# Reshaping a nanobody's interface with a DUF3606 protein

The starting design is a nanobody (VHH) of 121 residues, set against a DUF3606 domain-containing protein from Nannocystis.

Target sequence: MTAAKKIRGPHDPKKIDLNHDWELDYWTRELGVTELELREAIRSVGTNDTERVRKHLMGARPEQIITRSA

Starting nanobody: QVQLQESGGGLVQPGGSLRLSCAASGRVPSTYSMSWFRQAPGKEREFVAVAGPSPGSTFYADSVQGRFTVSRDDAKNTVYLQMNSLKPEDTAVYYCAIRYVVNRDEAKVYWGQGTQVTVSA

A model of the two together, with the target as the first chain:
């Protein structure tokens, strides 16, 4: 899978858009978070600006990062 | 299971430099991100830098921007933090953490045990 797998890059890397499955795959992988965590972060920050969302996700308490199943 | 081992910490004078390493062992997907955090005594752990899986995906805390550089050596499953122009306020235990997703609904985070950096005259 390593050599053959390639995720399509985002339309605008400065904005997190989650309109398509490939965008969800890209951003969850890029940021190391689940879809739920990502959508909650965007809602909490109030913008889809990549830098601001990443900064929020990387907050001061990494042990509080939520991993969720299903 | 992923295990992380930090190294490269030590005692250095203000203005000096150190290079920290974080070596990962175990099964690590190629799409991981690696972050550096630090914690001074009596303070909360704070973000320092992150190297994401995509080329050029590096980000830094404001307090270290321009002084610290994070880099990856994927052949060795190792990430480095080059710390230049060190100040006494950089004194802390430095931790690395690896993050990756299993799928859109499950992510993993693994931490190293930390390496002490002391900046003192």
């Amino acid at each position: 899978m390593t050599a053959a797998k390639k995720i399509r890059g985002p339309h605008d890397p400065k904005k997190i858009d989650l309109n398509h499955d490939w965008e969800l795959d890209y951003w969850t992988r890029e940021l190391g978070v689940t879809e739920l965590e990502l959508r909650e972060a965007i809602r909490s920050v109030g913008t889809n600006d990549t830098e601001r969302v990443r900064k929020h996700l990387m907050g001061a308490r990494p042990e509080q990062i939520i991993t969720r199943s299903a | 299971q992923v295990q992380l081992q930090e190294s490269g910490g030590g005692l250095v004078q203000p203005g000096g430099s150190l290079r920290l390493s974080c070596a990962a062992s175990g099964r690590v997907p190629s799409t991981y991100s690696m972050s550096w955090f630090r914690q001074a005594p009596g303070k909360e752990r704070e973000f320092v830098a992150v190297a994401g899986p995509s080329p050029g995906s590096t980000f830094y805390a404001d307090s270290v921007q321009g002084r610290f550089t994070v880099s990856r050596d994927d052949a060795k499953n190792t990430v480095y933090l080059q710390m230049n122009s060190l100040k006494p306020e950089d004194t802390a235990v430095y931790y690395c953490a690896i993050r990756y997703v299993v799928n859109r609904d499950e992510a993993k985070v693994y931490w190293g045990q930390g390496t002490q950096v002391t900046v003192s005259a």

Residues are numbered sequentially along each chain, not by an antibody scheme. Nothing here is measured: all structures and effects on binding are computed predictions.

The nanobody's CDR3 lies along the target's stretch from Asp21 to Glu35, while CDR2 meets target Glu30 and Arg54. From the framework, Phe47 rests on target Met58, and Arg45 and Trp111 on target Pro62. Each round makes a replacement in the running best.

## Round 1: R99M

Binder Arg99, in CDR3, lies against target Gly32 and hydrogen-bonds to its backbone. With R99M, predicted binding rises, and the variant becomes the running best.

Met99 packs against target Met58 and the pose shifts. Binder Ser33 gains a hydrogen bond to the target's Glu30 backbone, and binder Phe59 reaches target Lys55. A flexible, nonpolar side chain probably suits this spot better than a charge.

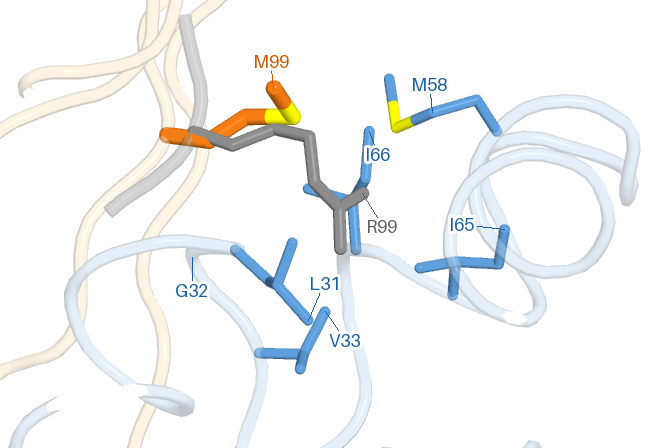
R99M, with the old side chain in gray, the new in orange and target residues, including Gly32 and Met58, in blue. Here and below, any dashes link polar atoms that lie close in one sampled model; the discussion ignores those that don't recur across predictions.

## Round 2: P53G

Binder Pro53, in CDR2, rests against target Glu30. Following P53G, the modelled complex is far less stable, so proline stays.

Gly53 hydrogen-bonds to Glu30 through its backbone and binder Ser54 gains hydrogen bonds, but Ser33 loses its own. Giving up proline's packing and rigidity may cost more than the new bonds return.

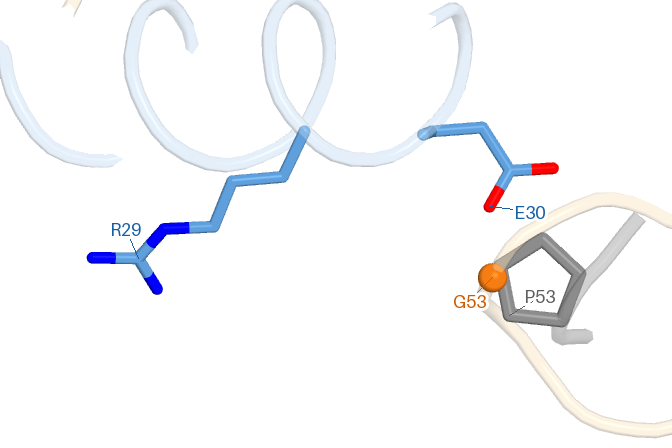
P53G beside target Arg29 and Glu30.

## Round 3: D105V

Binder Asp105, in CDR3, sits near the like-charged target Glu35, and meets target Ala70 through packing and a backbone hydrogen bond. I'd call D105V neutral for predicted binding, and it is not kept.

Val105 only grazes target Thr34 and Ala70. Relief from repulsion may be offset by the looser contact.

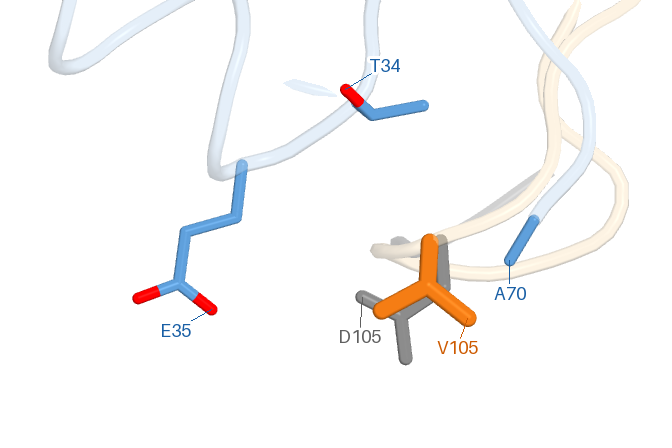
D105V with target Thr34, Glu35 and Ala70.

## Round 4: R104S

Binder Arg104, in CDR3, forms salt bridges with target Asp21 and Asp25, packs against Asp21 and Leu24, and shares a backbone hydrogen bond with Glu35. All told, the R104S variant is predicted to bind more weakly, and it is set aside.

Of these contacts, Ser104 retains only the backbone bond. It seems to lack the reach and charge that this acidic patch calls for.

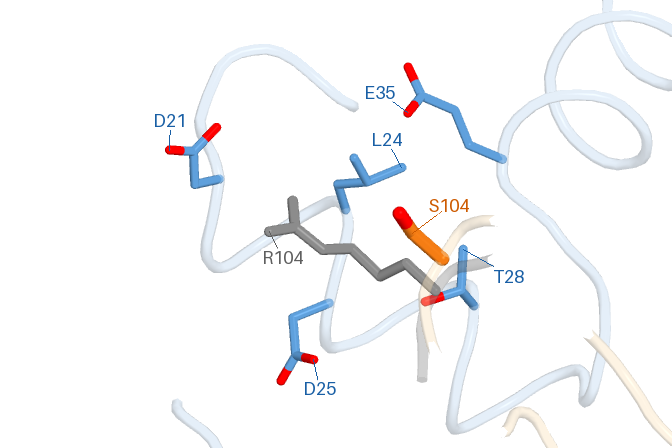
R104S with target Asp21, Leu24, Asp25 and Glu35.

## Round 5: S33V

Binder Ser33, in CDR1, hydrogen-bonds to the backbone of target Glu30. If S33V is introduced, binding is expected to improve, and this variant becomes the running best.

Val33 gives up that bond and packs against target Leu31. Covering a nonpolar side chain is probably worth more here than a bond that water could also supply.

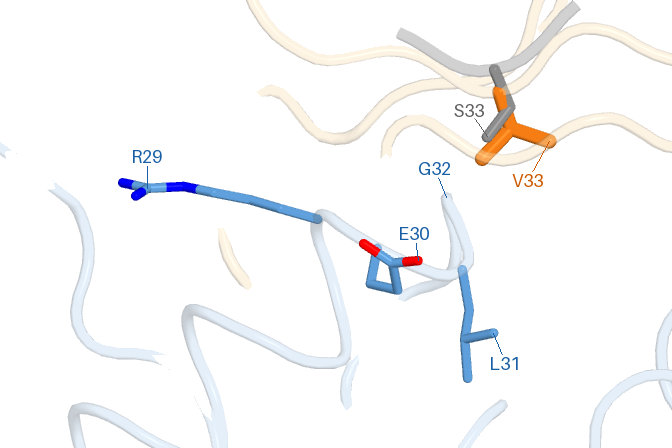
S33V near target Glu30 and Leu31.

## Round 6: D105E

Binder Asp105 still lies close to the negative charge of target Glu35. With D105E, computed binding holds steady, and the running best is unchanged.

Glu105 just brushes target Thr34, while binder Arg104 gains packing against target Asp25. Since neither valine nor a longer acid matters much, position 105 appears to contribute little.

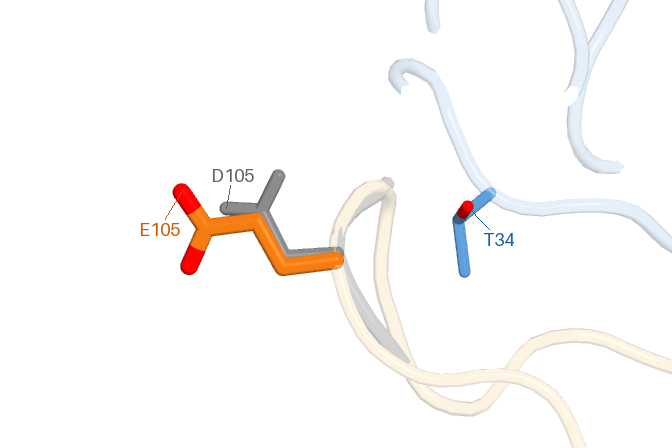
D105E beside target Thr34.

## Round 7: Y100I

Binder Tyr100, in CDR3, makes only glancing contact with target Gly32. Following Y100I, the predicted complex is less stable, so tyrosine remains.

Ile100 finds no lasting contact, although binder Val33 and Ala107 gain some packing. The contacts do not explain the loss; perhaps the aromatic ring supports the loop's shape.

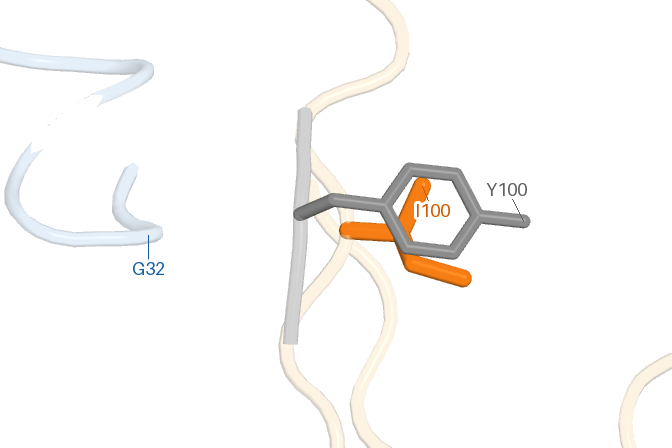
Y100I near target Gly32.

## Round 8: T31D

Binder Thr31, in CDR1, leans on target Arg29. I'd call T31D a loser for predicted binding, and it is dropped.

Asp31 hardly reaches Arg29 and forms no salt bridge. Opposite charges need suitable geometry to pair, and aspartate seems to surrender threonine's packing without compensation.

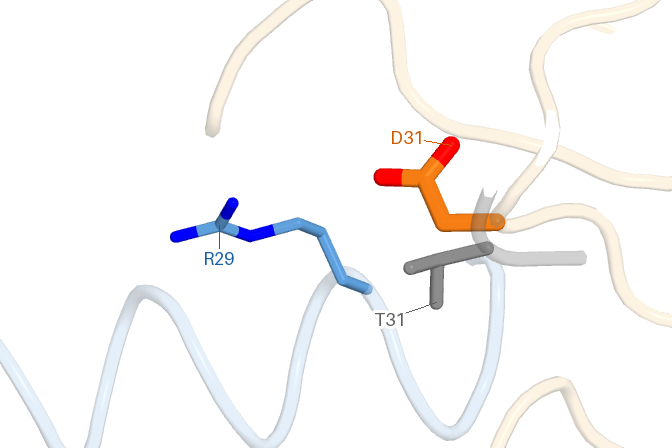
T31D beside target Arg29.

## Round 9: S54W

Binder Ser54, in CDR2, hydrogen-bonds to target Tyr26 and Glu30. All told, the S54W variant binds more weakly in the model, so serine stays.

Trp54 packs against target Leu31 and Arg54, and binder Met99 picks up target Ile65. The added packing apparently cannot replace the hydrogen bonds of a small hydroxyl side chain.

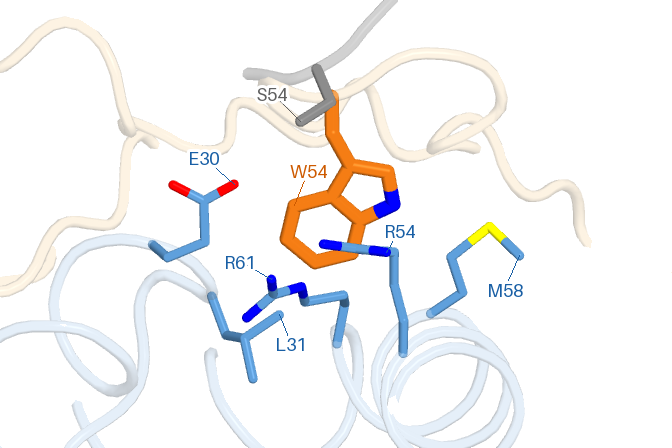
S54W with target Glu30, Leu31 and Arg54, the old binder overlaid on the new pose.

## Round 10: V101H

Binder Val101, in CDR3, nestles among target Thr28, Arg29, Gly32 and Val33. If V101H is introduced, binding is expected to weaken, so it is not carried forward.

His101 still touches Thr28 and Arg29 and hydrogen-bonds to the Arg29 backbone, but loses Gly32 and Val33. This niche, where a helix ends, probably fits a compact nonpolar group better than a polar ring.

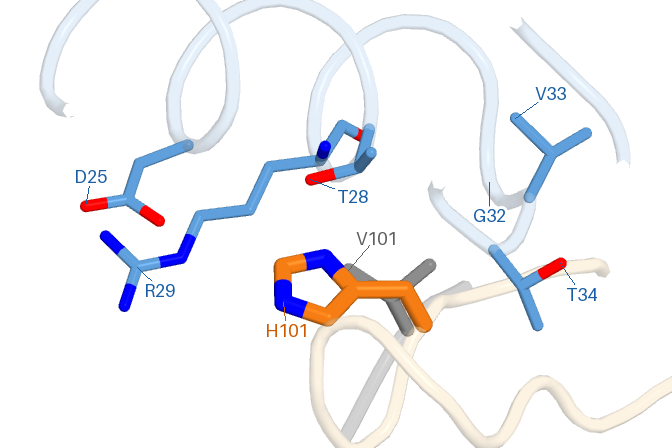
V101H among target Thr28, Arg29, Gly32 and Val33.

## Round 11: P53S

Binder Pro53 continues to pack against target Glu30. With P53S, modelled binding drops, and the running best stands.

Ser53 hydrogen-bonds to Glu30. As with glycine, a polar contact seems a poor substitute for the proline ring.

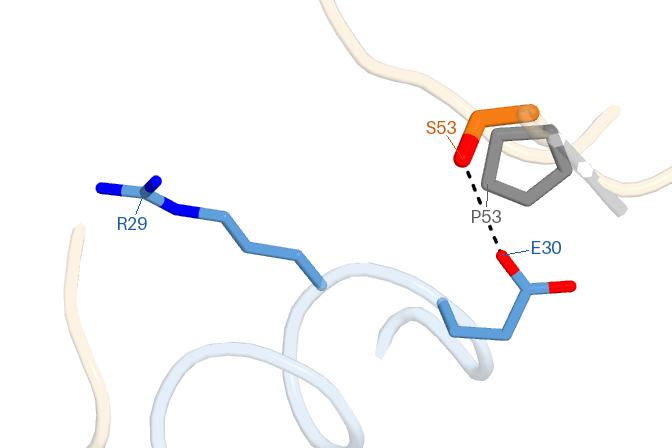
P53S next to target Arg29 and Glu30.

## Round 12: F59N

Binder Phe59, in CDR2, lies against target Glu51 and Arg54. Following F59N, the complex is predicted to be more stable, and this is the new running best.

Asn59 hydrogen-bonds to Glu51, and the backbone of binder Tyr60 gains a hydrogen bond to target Lys55. This charged helix face likely prefers a small amide to an aromatic ring.

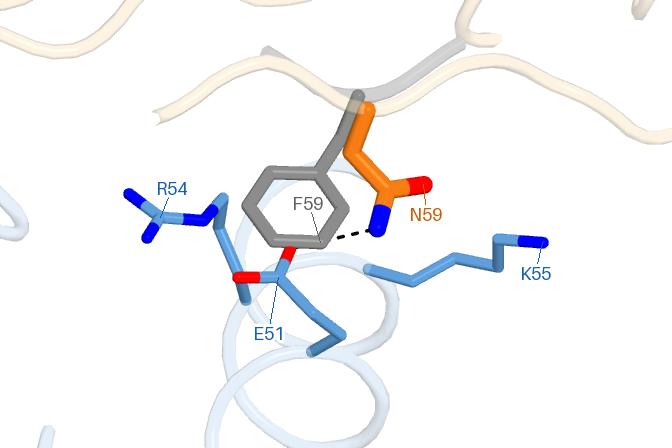
F59N facing target Glu51, Arg54 and Lys55.

## Round 13: R104Q

Binder Arg104 pairs with target Asp21 and Asp25, packs against Leu24 and Asp25, and bonds to the Glu35 backbone. I'd call R104Q a heavy loser for predicted binding, and arginine is retained.

The variant cannot be placed reliably on the target, so its contacts are unknown. Together with the serine result, this suggests that the positive charge anchors the loop.

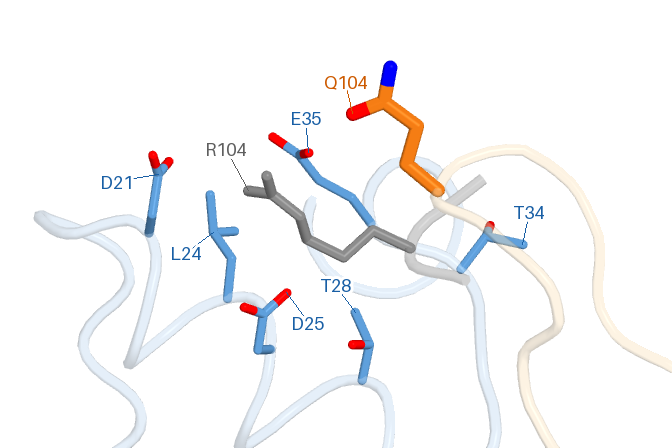
R104Q with target Asp21, Asp25 and Glu35, the variant overlaid on the earlier design's pose.

## Round 14: Y100F

Binder Tyr100 still only skims target Gly32. All told, the Y100F variant is predicted to bind about the same, and it is not adopted.

Phe100 skims Gly32 too, while binder Trp111 loses contact with target Ile65. The hydroxyl looks dispensable, whereas the isoleucine result suggests that the ring matters.

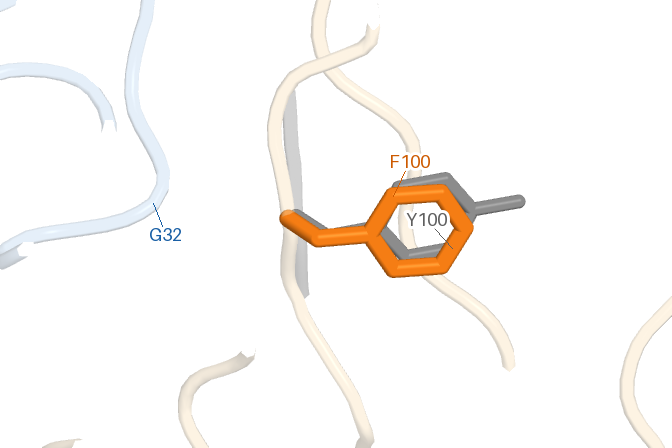
Y100F beside target Gly32.

## Round 15: M99R

Binder Met99 now packs against target Met58 and Arg61. If M99R restores the original residue, binding is expected to weaken, so methionine stays.

Arg99 regains its Gly32 contacts and adds a salt bridge to target Glu37, but the bond from binder Tyr60 to target Lys55 disappears. Even with a charged partner available, nonpolar packing seems the better use of this position.

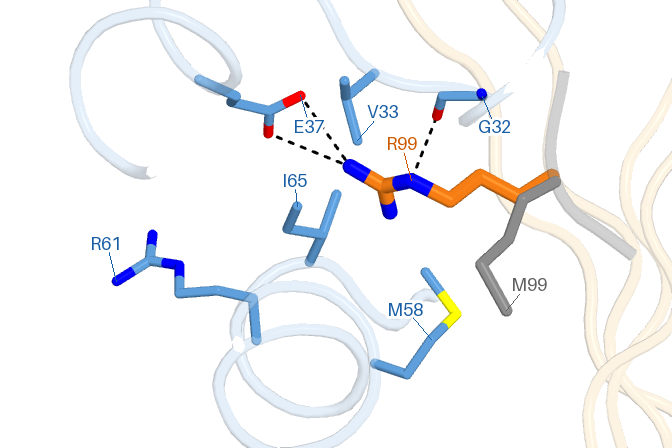
M99R with target Gly32, Glu37, Met58 and Arg61.

## Round 16: P53T

Binder Pro53 again starts out against target Glu30. With P53T, computed binding drops sharply, and the replacement is discarded.

Thr53 hydrogen-bonds to Glu30, but the pose shifts, separating binder Tyr60 from target Lys55 and binder Trp111 from target Ile65. Glycine, serine and threonine all bond to Glu30 yet fare worse, so proline may be holding CDR2 in a productive shape.

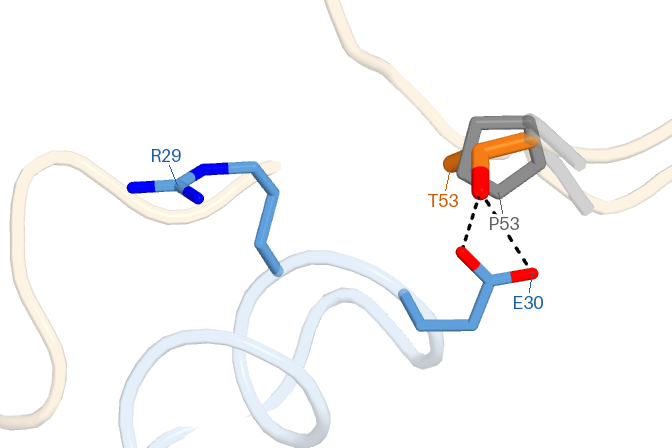
P53T near target Arg29 and Glu30.

## The resulting design

The overall best carries S33V/F59N/R99M. It is predicted to bind far better than the starting nanobody, with moderate confidence in the modelled interface.

Final nanobody: QVQLQESGGGLVQPGGSLRLSCAASGRVPSTYVMSWFRQAPGKEREFVAVAGPSPGSTNYADSVQGRFTVSRDDAKNTVYLQMNSLKPEDTAVYYCAIMYVVNRDEAKVYWGQGTQVTVSA

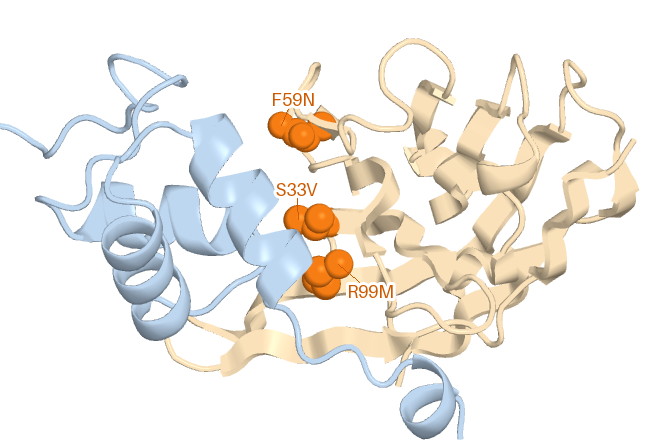
The whole final complex, with the target in pale blue, the binder in pale orange and the side chains changed by S33V/F59N/R99M as orange spheres.

## What this target wants

The predictions favor a long, positive side chain, binder Arg104, facing target Asp21 and Asp25. They favor nonpolar packing in the middle of the interface: binder Val33 on target Leu31, Met99 on target Met58 and Arg61, and compact Val101 in the niche from target Thr28 to Val33. Binder Phe47, Val50 and Trp111 add packing, though they are not varied here.

On the polar surfaces, the predictions favor small hydrogen-bonding residues: binder Ser54 at target Glu30 and Asn59 at target Glu51, with binder Tyr60 and Asp62 engaging target Lys55. They also favor keeping the binder's Pro53, Thr31 and an aromatic ring at 100, while position 105 tolerates both replacements tried.

The changes they disfavor are removing the charge at 104, replacing Pro53, putting bulky rings at 54 or 101, and placing aspartate at 31 or arginine at 99. A new hydrogen bond or salt bridge does not ensure better predicted binding when it comes at the expense of well-fitted packing.